Our target is a DNA-packaging protein, with this sequence: MSGMETVLTDTVKGSMRILSKSAVIENDINNMIAAAKQDLSVSGVKKIDETDALIIRAITLFVKSEMNYQNRGEQYRQSYELQKQSLCLAGDYNTEEG

We start from a minibinder of 79 residues: GNRMVQIRIKRLTRRKKRRLYRLIERYRVAGYWPDDDPNAVTLLFDGKDADAEVTVNGVTYRVSPENRRKAERIYALLQ

Co-folded model of the target and the binder:
Amino acid sequence: MSGMETVLTDTVKGSMRILSKSAVIENDINNMIAAAKQDLSVSGVKKIDETDALIIRAITLFVKSEMNYQNRGEQYRQSYELQKQSLCLAGDYNTEEG
Amino acid sequence: GNRMVQIRIKRLTRRKKRRLYRLIERYRVAGYWPDDDPNAVTLLFDGKDADAEVTVNGVTYRVSPENRRKAERIYALLQ
């Protein structure tokens, strides 16, 4: 799983033109990713798969919101909330096992 | 851990933005973001050892002494 975390972190960094290899910056981003996963889980999203395109999109929107990327943090928060609502309503994402 | 520091540089002409991008590479700035204001760019620095201060466009940021020097030099060269 650590390899999957590195890939997701690199994907999020790339979306925001973060060039640094600093452990401090990597840790900050990893903490935001963890917060996004927890928020999805608390809200009712059960399938939190780091290779899933919609999960990746949701996590990326959350991180961009938290960092106020391009001074559009509010817009990214709205997009995150819409994506989360969609995932909460989708059967593929809101059930553990039938 | 220490949060990243986001320093917003405003009032950039097209020529100053091209120069800024070269300075970002030269001084190995940790990252940068385009802004919804086309005349602004946000520089990203790690927040480690934030014992110094730098003021850019009237906003004061806490940064490391090394990152203070980078930010001050970049800002001065854009004036």
């Amino acid at each position: 799983m650590s390899g999957m975390e590195t890939v997701l972190t690199d994907t999020v960094k790339g979306s925001m033109r973060i060039l640094s290899k600093s452990a401090v910056i990597e840790n900050d981003i990893n903490n935001m990713i963890a917060a996004a996963k927890q928020d999805l889980s608390v809200s009712g999203v059960k399938k939190i798969d780091e290779t899933d395109a919609l999960i990746i999109r949701a996590i990326t929107l959350f991180v961009k919101s938290e960092m106020n990327y391009q001074n559009r943090g509010e817009q990214y928060r709205q997009s995150y909330e819409l994506q989360k609502q969609s995932l909460c309503l989708a059967g593929d994402y809101n059930t553990e096992e039938g | 851990g220490n949060r990243m520091v986001q320093i917003r540089i405003k009032r950039l002409t097209r020529r100053k933005k091209r120069r800024l991008y070269r300075l970002i590479e030269r001084y190995r700035v940790a990252g940068y973001w385009p802004d919804d204001d086309p005349n602004a760019v946000t520089l990203l620095f790690d927040g480690k050892d934030a014992d110094a201060e730098v003021t850019v466009n009237g906003v004061t940021y806490r940064v490391s002494p090394e990152n203070r020097r980078k930010a001050e030099r970049i800002y001065a060269l854009l004036q």

Let's look at the site. The target offers a loop running from Arg17 to Ser22, a helix carrying Val24, Ile25 and Asp28, and a second stretch from Met67 to Arg72. The binder's first strand sets Met4 against target Ile25 and Met67. Its second strand makes backbone hydrogen bonds to the target loop, and the residues just after it reach toward target Gln70.

All the structures and outcomes here are computed, not measured: each change in binding reflects how a structure prediction model rates that variant's interface. Every round edits the best design so far, which we call the baseline.

## Round 1: Tyr32

We change tyrosine 32 to aspartate, and this is predicted to diminish binding. In the baseline, the tyrosine rests against target Arg17 and Leu19, while the variant cannot be placed with confidence. You might expect an acid to suit the arginine, but the ring's broad packing surface probably matters more.

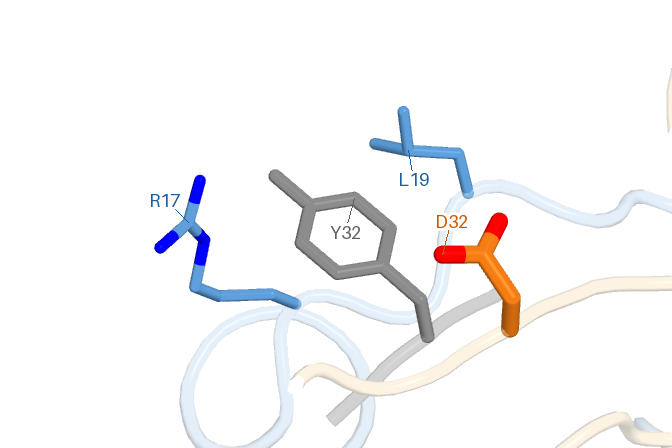
Binder tyrosine 32 to aspartate, with the old side chain in gray, the new one in orange, and target Arg17 and Leu19 in blue. Each close-up shows one of several predicted models, with close polar atoms joined by dashes; the text follows the consensus of the predictions, so the two can differ.

## Round 2: Ala30 and Asp36

Alanine 30 to serine, together with aspartate 36 to proline, gives a poorer predicted binder. Both original residues make backbone hydrogen bonds, Ala30 with target Leu19 and Ser20, and Asp36 with target Gln70. Proline restricts the backbone and lacks an amide hydrogen, so it could disturb such pairing. With no reliable pose, though, we can't separate the edits.

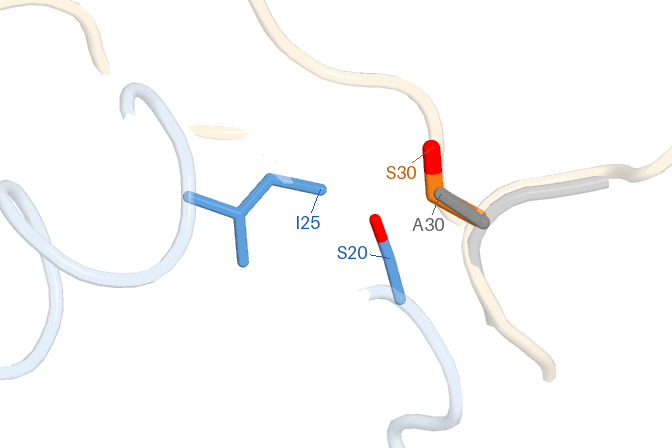
Binder alanine 30 to serine, beside target Ser20 and Ile25.

## Round 3: Asp35

Changing aspartate 35 to lysine is predicted to diminish binding. The aspartate only grazes target Gln70 and Asn71, yet with lysine the docking becomes uncertain. Target Arg72 is nearby, so repulsion between positive charges is a reasonable guess.

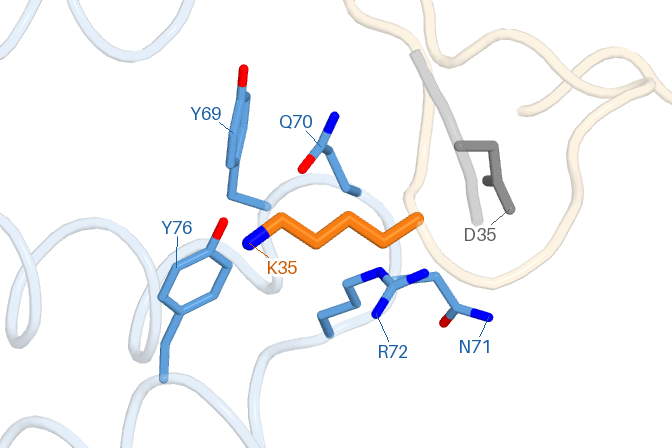
Binder aspartate 35 to lysine, overlaid on the baseline pose near target Gln70, Asn71 and Arg72.

## Round 4: Asp46 and Lys48

Aspartate 46 to proline and lysine 48 to glycine leave predicted binding about the same. Proline covers target Val24 and Ile25 as the aspartate does. Glycine gives up the lysine's contact with Val24, and binder Asp36 comes away from target Arg72. Those contacts seem dispensable here, but with no gain we keep the baseline.

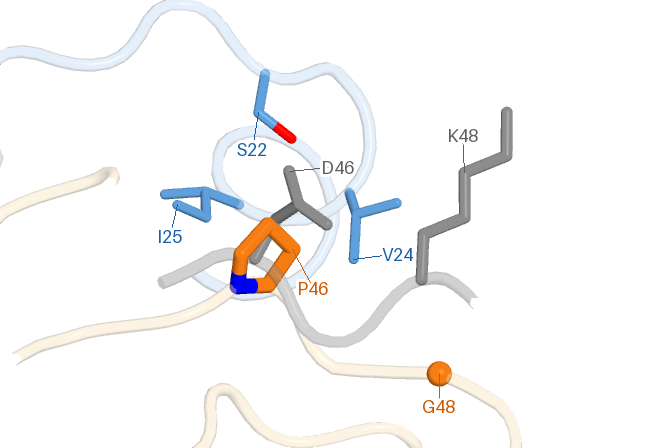
Binder aspartate 46 to proline and lysine 48 to glycine, with target Ser22, Val24 and Ile25.

## Round 5: Asp46

Now take aspartate 46 to asparagine: a far poorer predicted binder. The aspartate lies on target Val24 and Ile25, and although asparagine is nearly the same shape, the variant finds no dependable fit. Lost charge alone is a weak explanation, since proline also removed it in the previous round. The contacts don't account for this result.

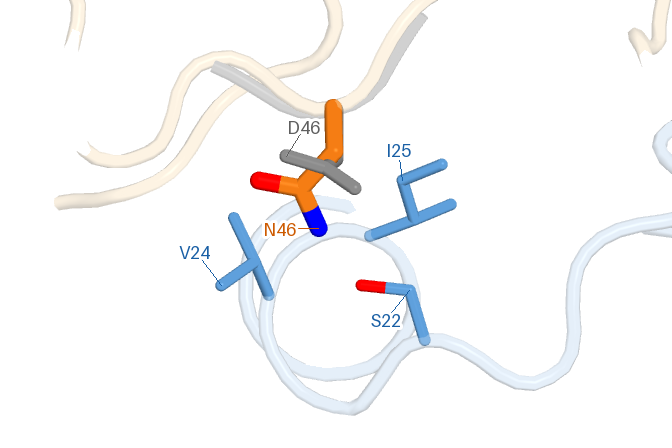
Binder aspartate 46 to asparagine, overlaid on the baseline pose by target Ser22, Val24 and Ile25.

## Round 6: Tyr32

With tyrosine 32 to glutamate, binding is predicted to diminish. Glutamate reaches farther than aspartate, but again no convincing complex replaces the one with the ring on target Arg17 and Leu19. Both acids suggest that this position prefers an aromatic surface to a negative charge.

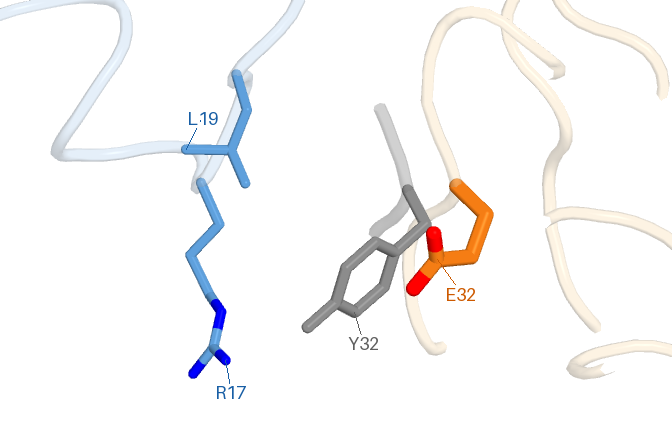
Binder tyrosine 32 to glutamate, next to target Arg17 and Leu19.

## Round 7: Arg3

Arginine 3 to valine makes a poorer predicted binder. The arginine only brushes target Asp28, yet the valine variant has no settled position on the target. So faint a contact explains little, though a branched side chain may suit this binder loop badly.

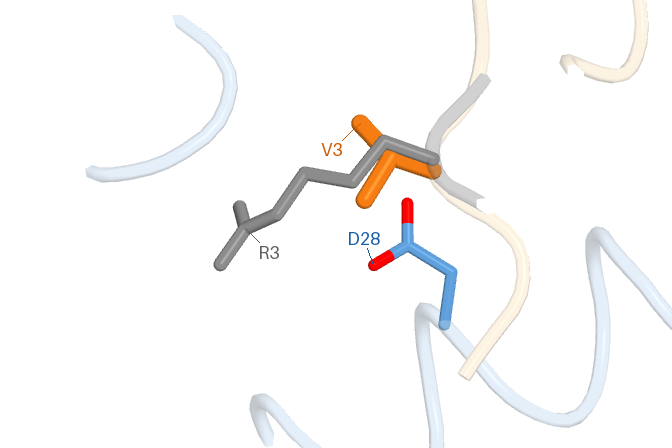
Binder arginine 3 to valine, overlaid on the baseline pose near target Asp28.

## Round 8: Asp36

We lengthen aspartate 36 to glutamate, and predicted binding holds roughly level. The backbone hydrogen bond with target Gln70 survives, while the side chain trades packing on target Arg72 for packing and a hydrogen bond with Asn71. Binder Arg3 also gains a salt bridge to target Asp28. Polar contacts compete with water, which may be why these bring no net benefit. Our baseline is still the starting design.

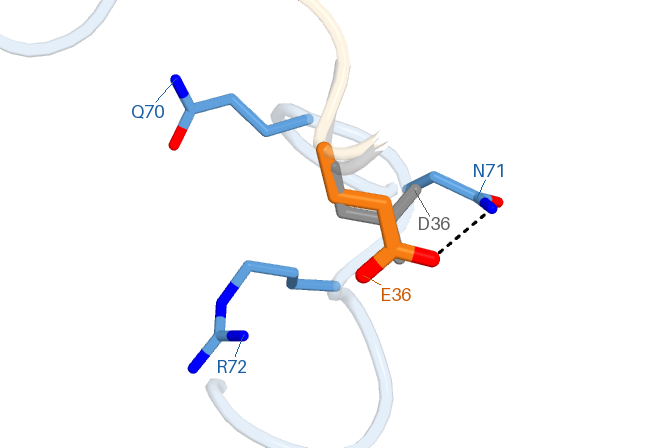
Binder aspartate 36 to glutamate, with target Gln70, Asn71 and Arg72.

## Round 9: Asn2 and Asp35

Asparagine 2 to isoleucine and aspartate 35 to leucine are together predicted to diminish binding. The original residues sit at the fringe, Asn2 by target Asp28, and Asp35 by target Gln70 and Asn71. The variant's placement is unclear. Greasy side chains may be unwelcome among these polar neighbours, and either edit could be responsible.

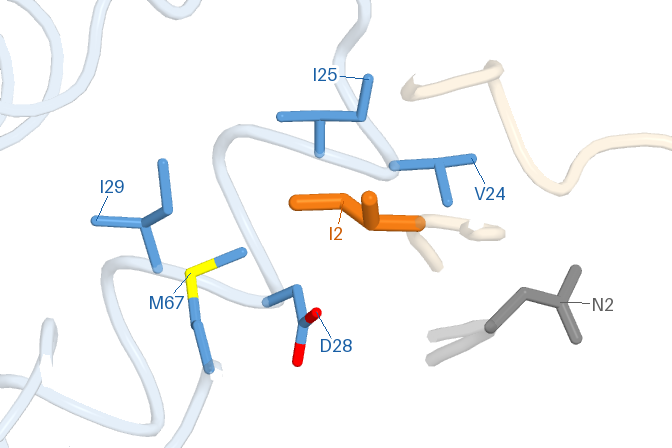
Binder asparagine 2 to isoleucine, overlaid on the baseline pose near target Val24, Ile25 and Asp28.

## Round 10: Arg28

Changing arginine 28 to glycine is predicted to boost binding. The arginine has no lasting contact with the target, whereas the glycine backbone hydrogen bonds to target Ser22, and the whole binder shifts. Binder Gln6 gains a hydrogen bond to the backbone of target Asn68, binder Ile24 meets target Leu19, and binder Ala30 settles on target Ile25.

In exchange, Ala30 loses its backbone bonds to target Leu19 and Ser20, and binder Trp33 loses its bond to target Met16. Glycine allows backbone angles that other residues resist, which plausibly permits this new seating. Gly28 joins the baseline.

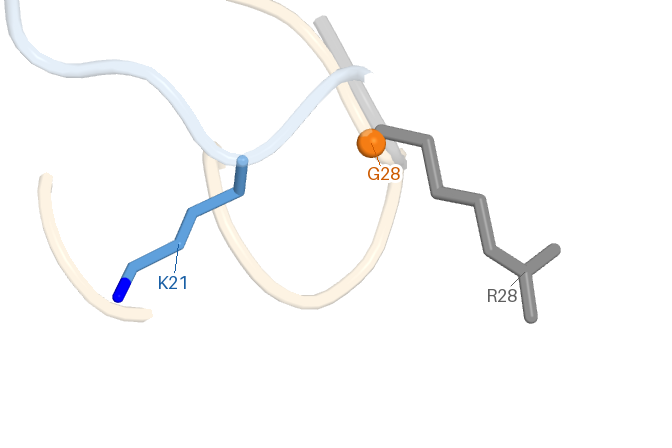
Binder arginine 28 to glycine near target Lys21, with the earlier binder overlaid on the variant's pose.

## Round 11: Asp35

Aspartate 35 to glutamine yields a far poorer predicted binder. Notice that in the shifted baseline, Asp35 has a larger job: it lies against target Gln70, hydrogen bonds to it through the backbone, and forms a salt bridge with target Arg72. The glutamine variant cannot be docked reliably, probably because a neutral amide can't replace that charge pair.

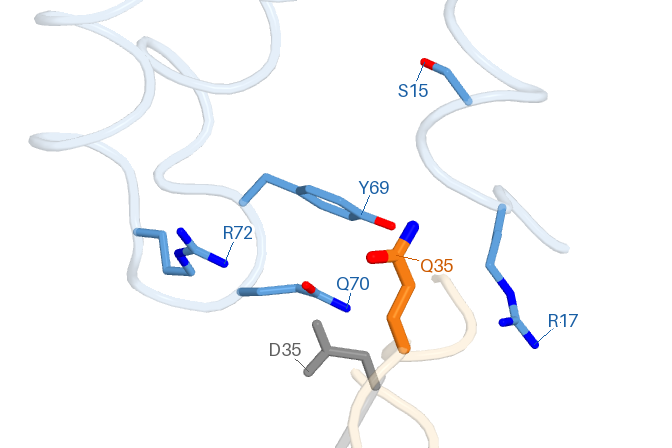
Binder aspartate 35 to glutamine, among target Arg17, Gln70 and Arg72.

## Round 12: Leu44

Leucine 44 to phenylalanine makes little difference to predicted binding. Either side chain leans on target Met67. There appears to be room for a larger hydrophobic group but no reward for it, so the leucine stays.

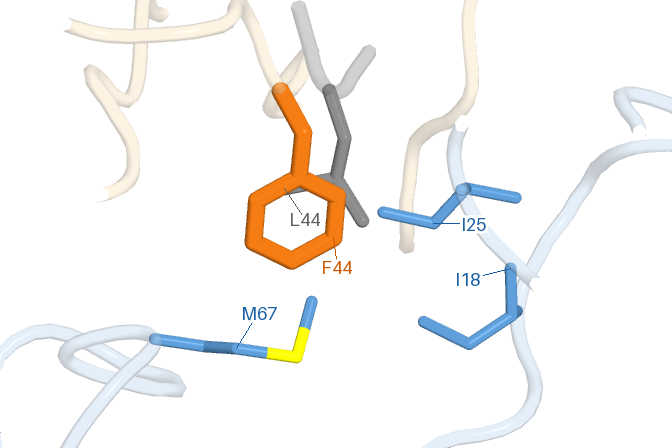
Binder leucine 44 to phenylalanine, with target Ile18, Ile25 and Met67.

## Round 13: Met4

Methionine 4 to lysine is predicted to diminish binding sharply. The methionine nestles among target Ile25, Asp28 and Met67, and with lysine no trustworthy pose emerges. Lysine is similarly long and flexible, but putting its charge in this largely hydrophobic patch probably costs more than Asp28 can repay.

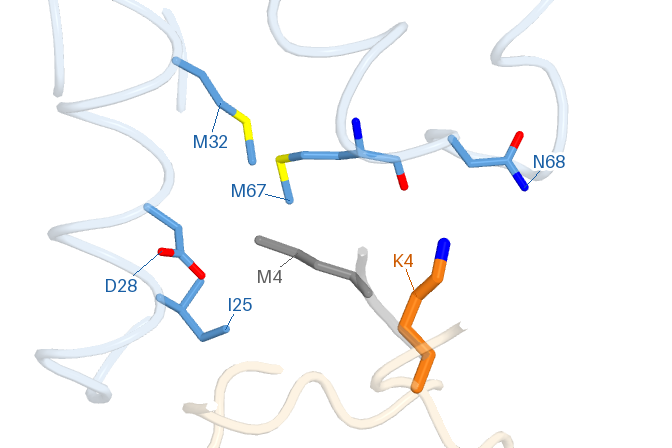
Binder methionine 4 to lysine, overlaid on the baseline pose among target Ile25, Asp28, Met32 and Met67.

## Round 14: Gly31 and Asp35

We pair glycine 31 to tryptophan with aspartate 35 to tyrosine and get a much poorer predicted binder. In the baseline, Gly31 bonds backbone to backbone with target Leu19, and Asp35 pairs with target Arg72. The variant's arrangement is unresolved. Tryptophan may crowd the strand and tyrosine cannot make the salt bridge, but we can't apportion the loss.

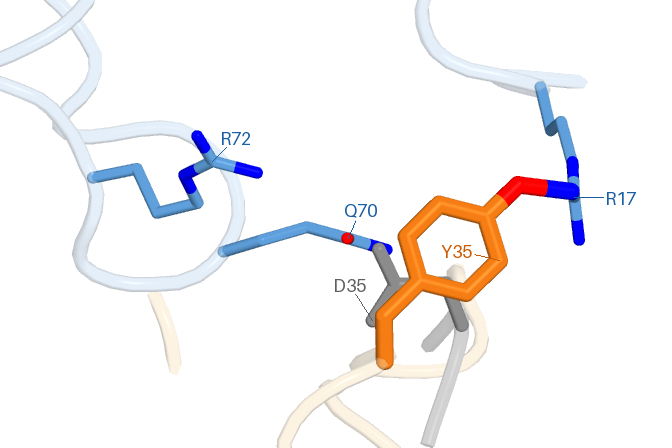
Binder aspartate 35 to tyrosine, near target Arg17, Gln70 and Arg72.

## Round 15: Asp35

On its own, aspartate 35 to leucine is predicted to diminish binding greatly. Leucine branches much as aspartate does, but offers target Arg72 no charge, and the binder no longer finds a clear seat. Taken with glutamine, this points to the carboxylate as the feature that counts.

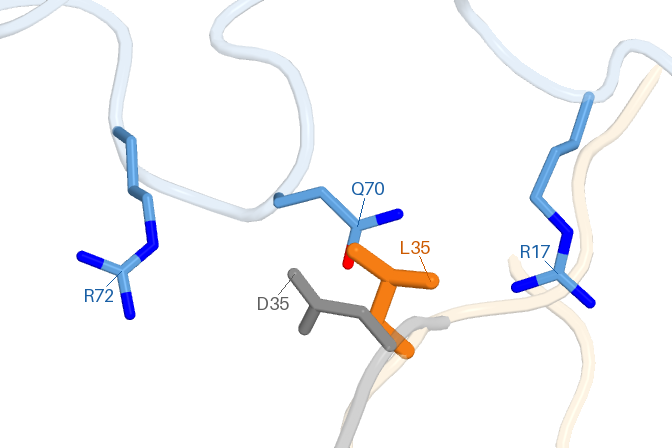
Binder aspartate 35 to leucine, beside target Arg17, Gln70 and Arg72.

## Round 16: Arg3 and Thr42

Arginine 3 to serine, with threonine 42 to isoleucine, gives a far better predicted binder. Neither position holds a steady contact with the target, before or after. What appears is a hydrogen bond elsewhere, from the backbone of binder Ile24 to target Ser20, which hardly explains so large a gain. Isoleucine favors strands and might steady the binder's sheet, but neither edit is tested alone. We carry both forward.

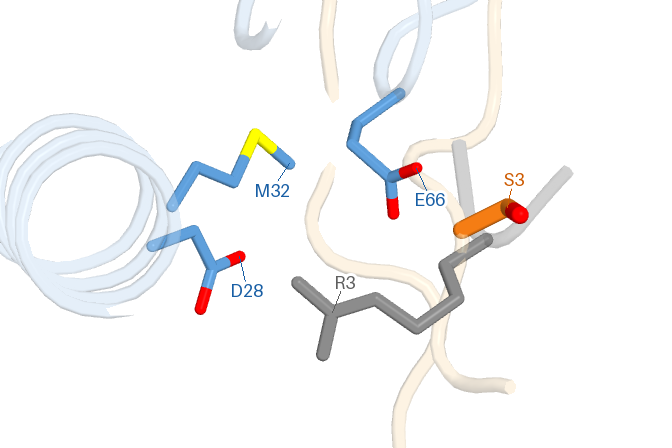
Binder arginine 3 to serine, with target Asp28, Met32 and Glu66.

## Round 17: Phe45

Phenylalanine 45 to aspartate is predicted to diminish binding severely. The ring makes only glancing contact with target Ile25, yet without it the complex is poorly defined. It may mainly support the binder's own fold, where a charge would be a poor substitute.

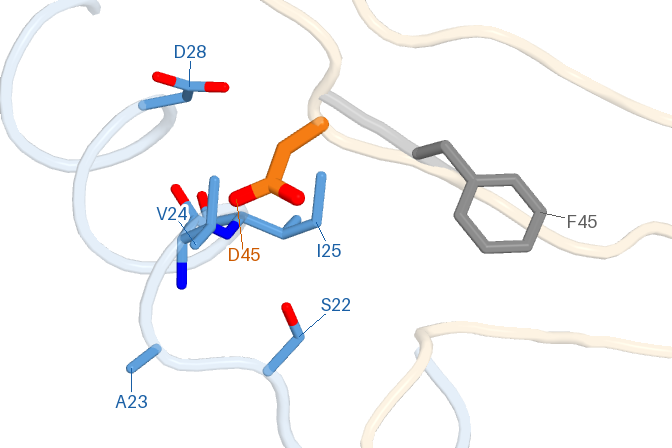
Binder phenylalanine 45 to aspartate, overlaid on the baseline pose near target Val24, Ile25 and Asp28.

## Round 18: Gly31

Glycine 31 to alanine is predicted to boost binding. The backbone bond with target Leu19 remains, and the changes come around it. Binder Tyr21 now touches Leu19, binder Val29 pairs its backbone with target Lys21, and binder Ala30 rests on target Ser20, while binder Ile24 lets go of that serine. Alanine is less flexible than glycine and may hold the strand in line with the target loop. Ala31 enters the baseline.

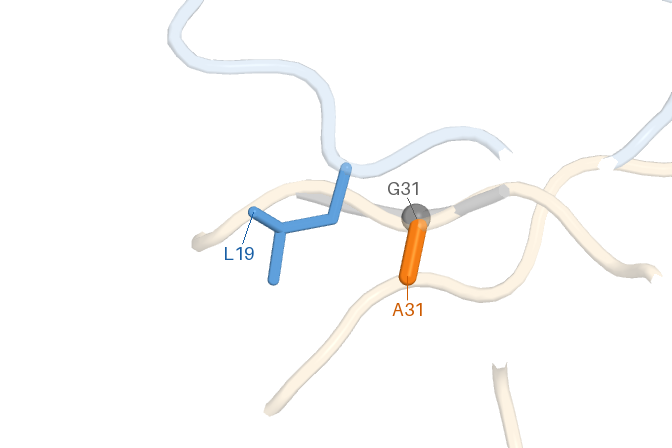
Binder glycine 31 to alanine, next to target Leu19.

## Round 19: Met4

Methionine 4 to isoleucine produces a far poorer predicted binder. Methionine spans target Ile25, Asp28, Met32 and Met67, while isoleucine reaches only Met67. The pose moves, breaking the hydrogen bonds from binder Gln6 to target Met67 and from binder Val29 to target Lys21, and lifting binder Ala30 off target Ser20. Together with the lysine result, this suggests that the position needs both hydrophobicity and a long, unbranched reach.

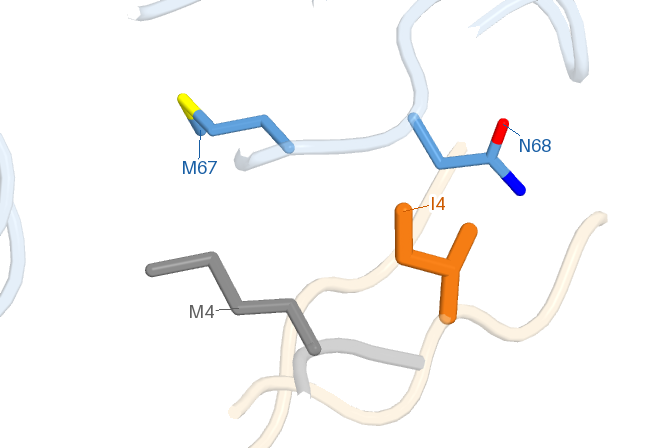
Binder methionine 4 to isoleucine near target Met67 and Asn68, with the earlier binder overlaid on the variant's pose.

## What this target wants

The best design carries arginine 3 to serine, arginine 28 to glycine, glycine 31 to alanine and threonine 42 to isoleucine. It is a far better predicted binder than the start, and its interface is modelled with confidence.

Here is its sequence: GNSMVQIRIKRLTRRKKRRLYRLIERYGVAAYWPDDDPNAVILLFDGKDADAEVTVNGVTYRVSPENRRKAERIYALLQ

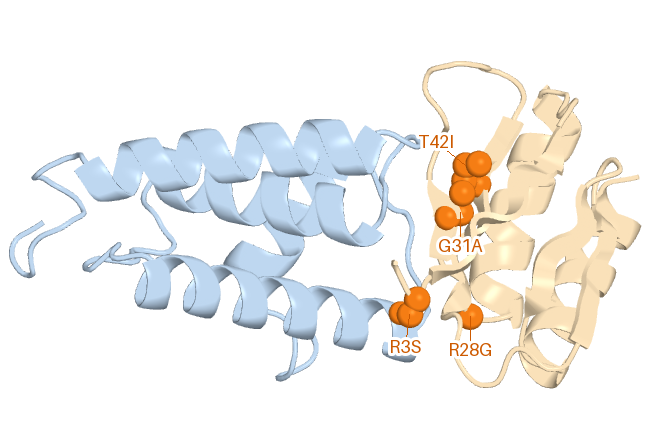
The whole final complex, with the target in pale blue, the binder in pale orange, and side chains that differ from the start as orange spheres.

So what do the predictions favor? First, they favor a long, flexible, nonpolar side chain at binder position 4, where methionine covers target Ile25, Asp28, Met32 and Met67. Nearby, binder Gln6 bonds to the backbone of target Met67 and Asn68. Binder Leu44 contacts target Ile18 and Met67, and phenylalanine is tolerated in its place.

Second, they favor backbone pairing along the target loop, binder Val29 with target Lys21 and binder Ala31 with target Leu19. Small residues suit this stretch of the binder, glycine at 28 and alanine at 31, while its Tyr21 and Ile24 supply hydrophobic cover for Leu19.

Third, they favor aspartate at binder position 35, facing target Arg72, and tyrosine at 32, which ends up against target Ile18, Tyr69 and Gln70.

To preserve predicted binding, avoid lysine or isoleucine at binder position 4, acids at 32, neutral or positive replacements at 35, and asparagine at 46. And look beyond the direct contacts: the predictions favor keeping Phe45, and Ser3 and Ile42 as a pair, although these binder residues hardly meet the target.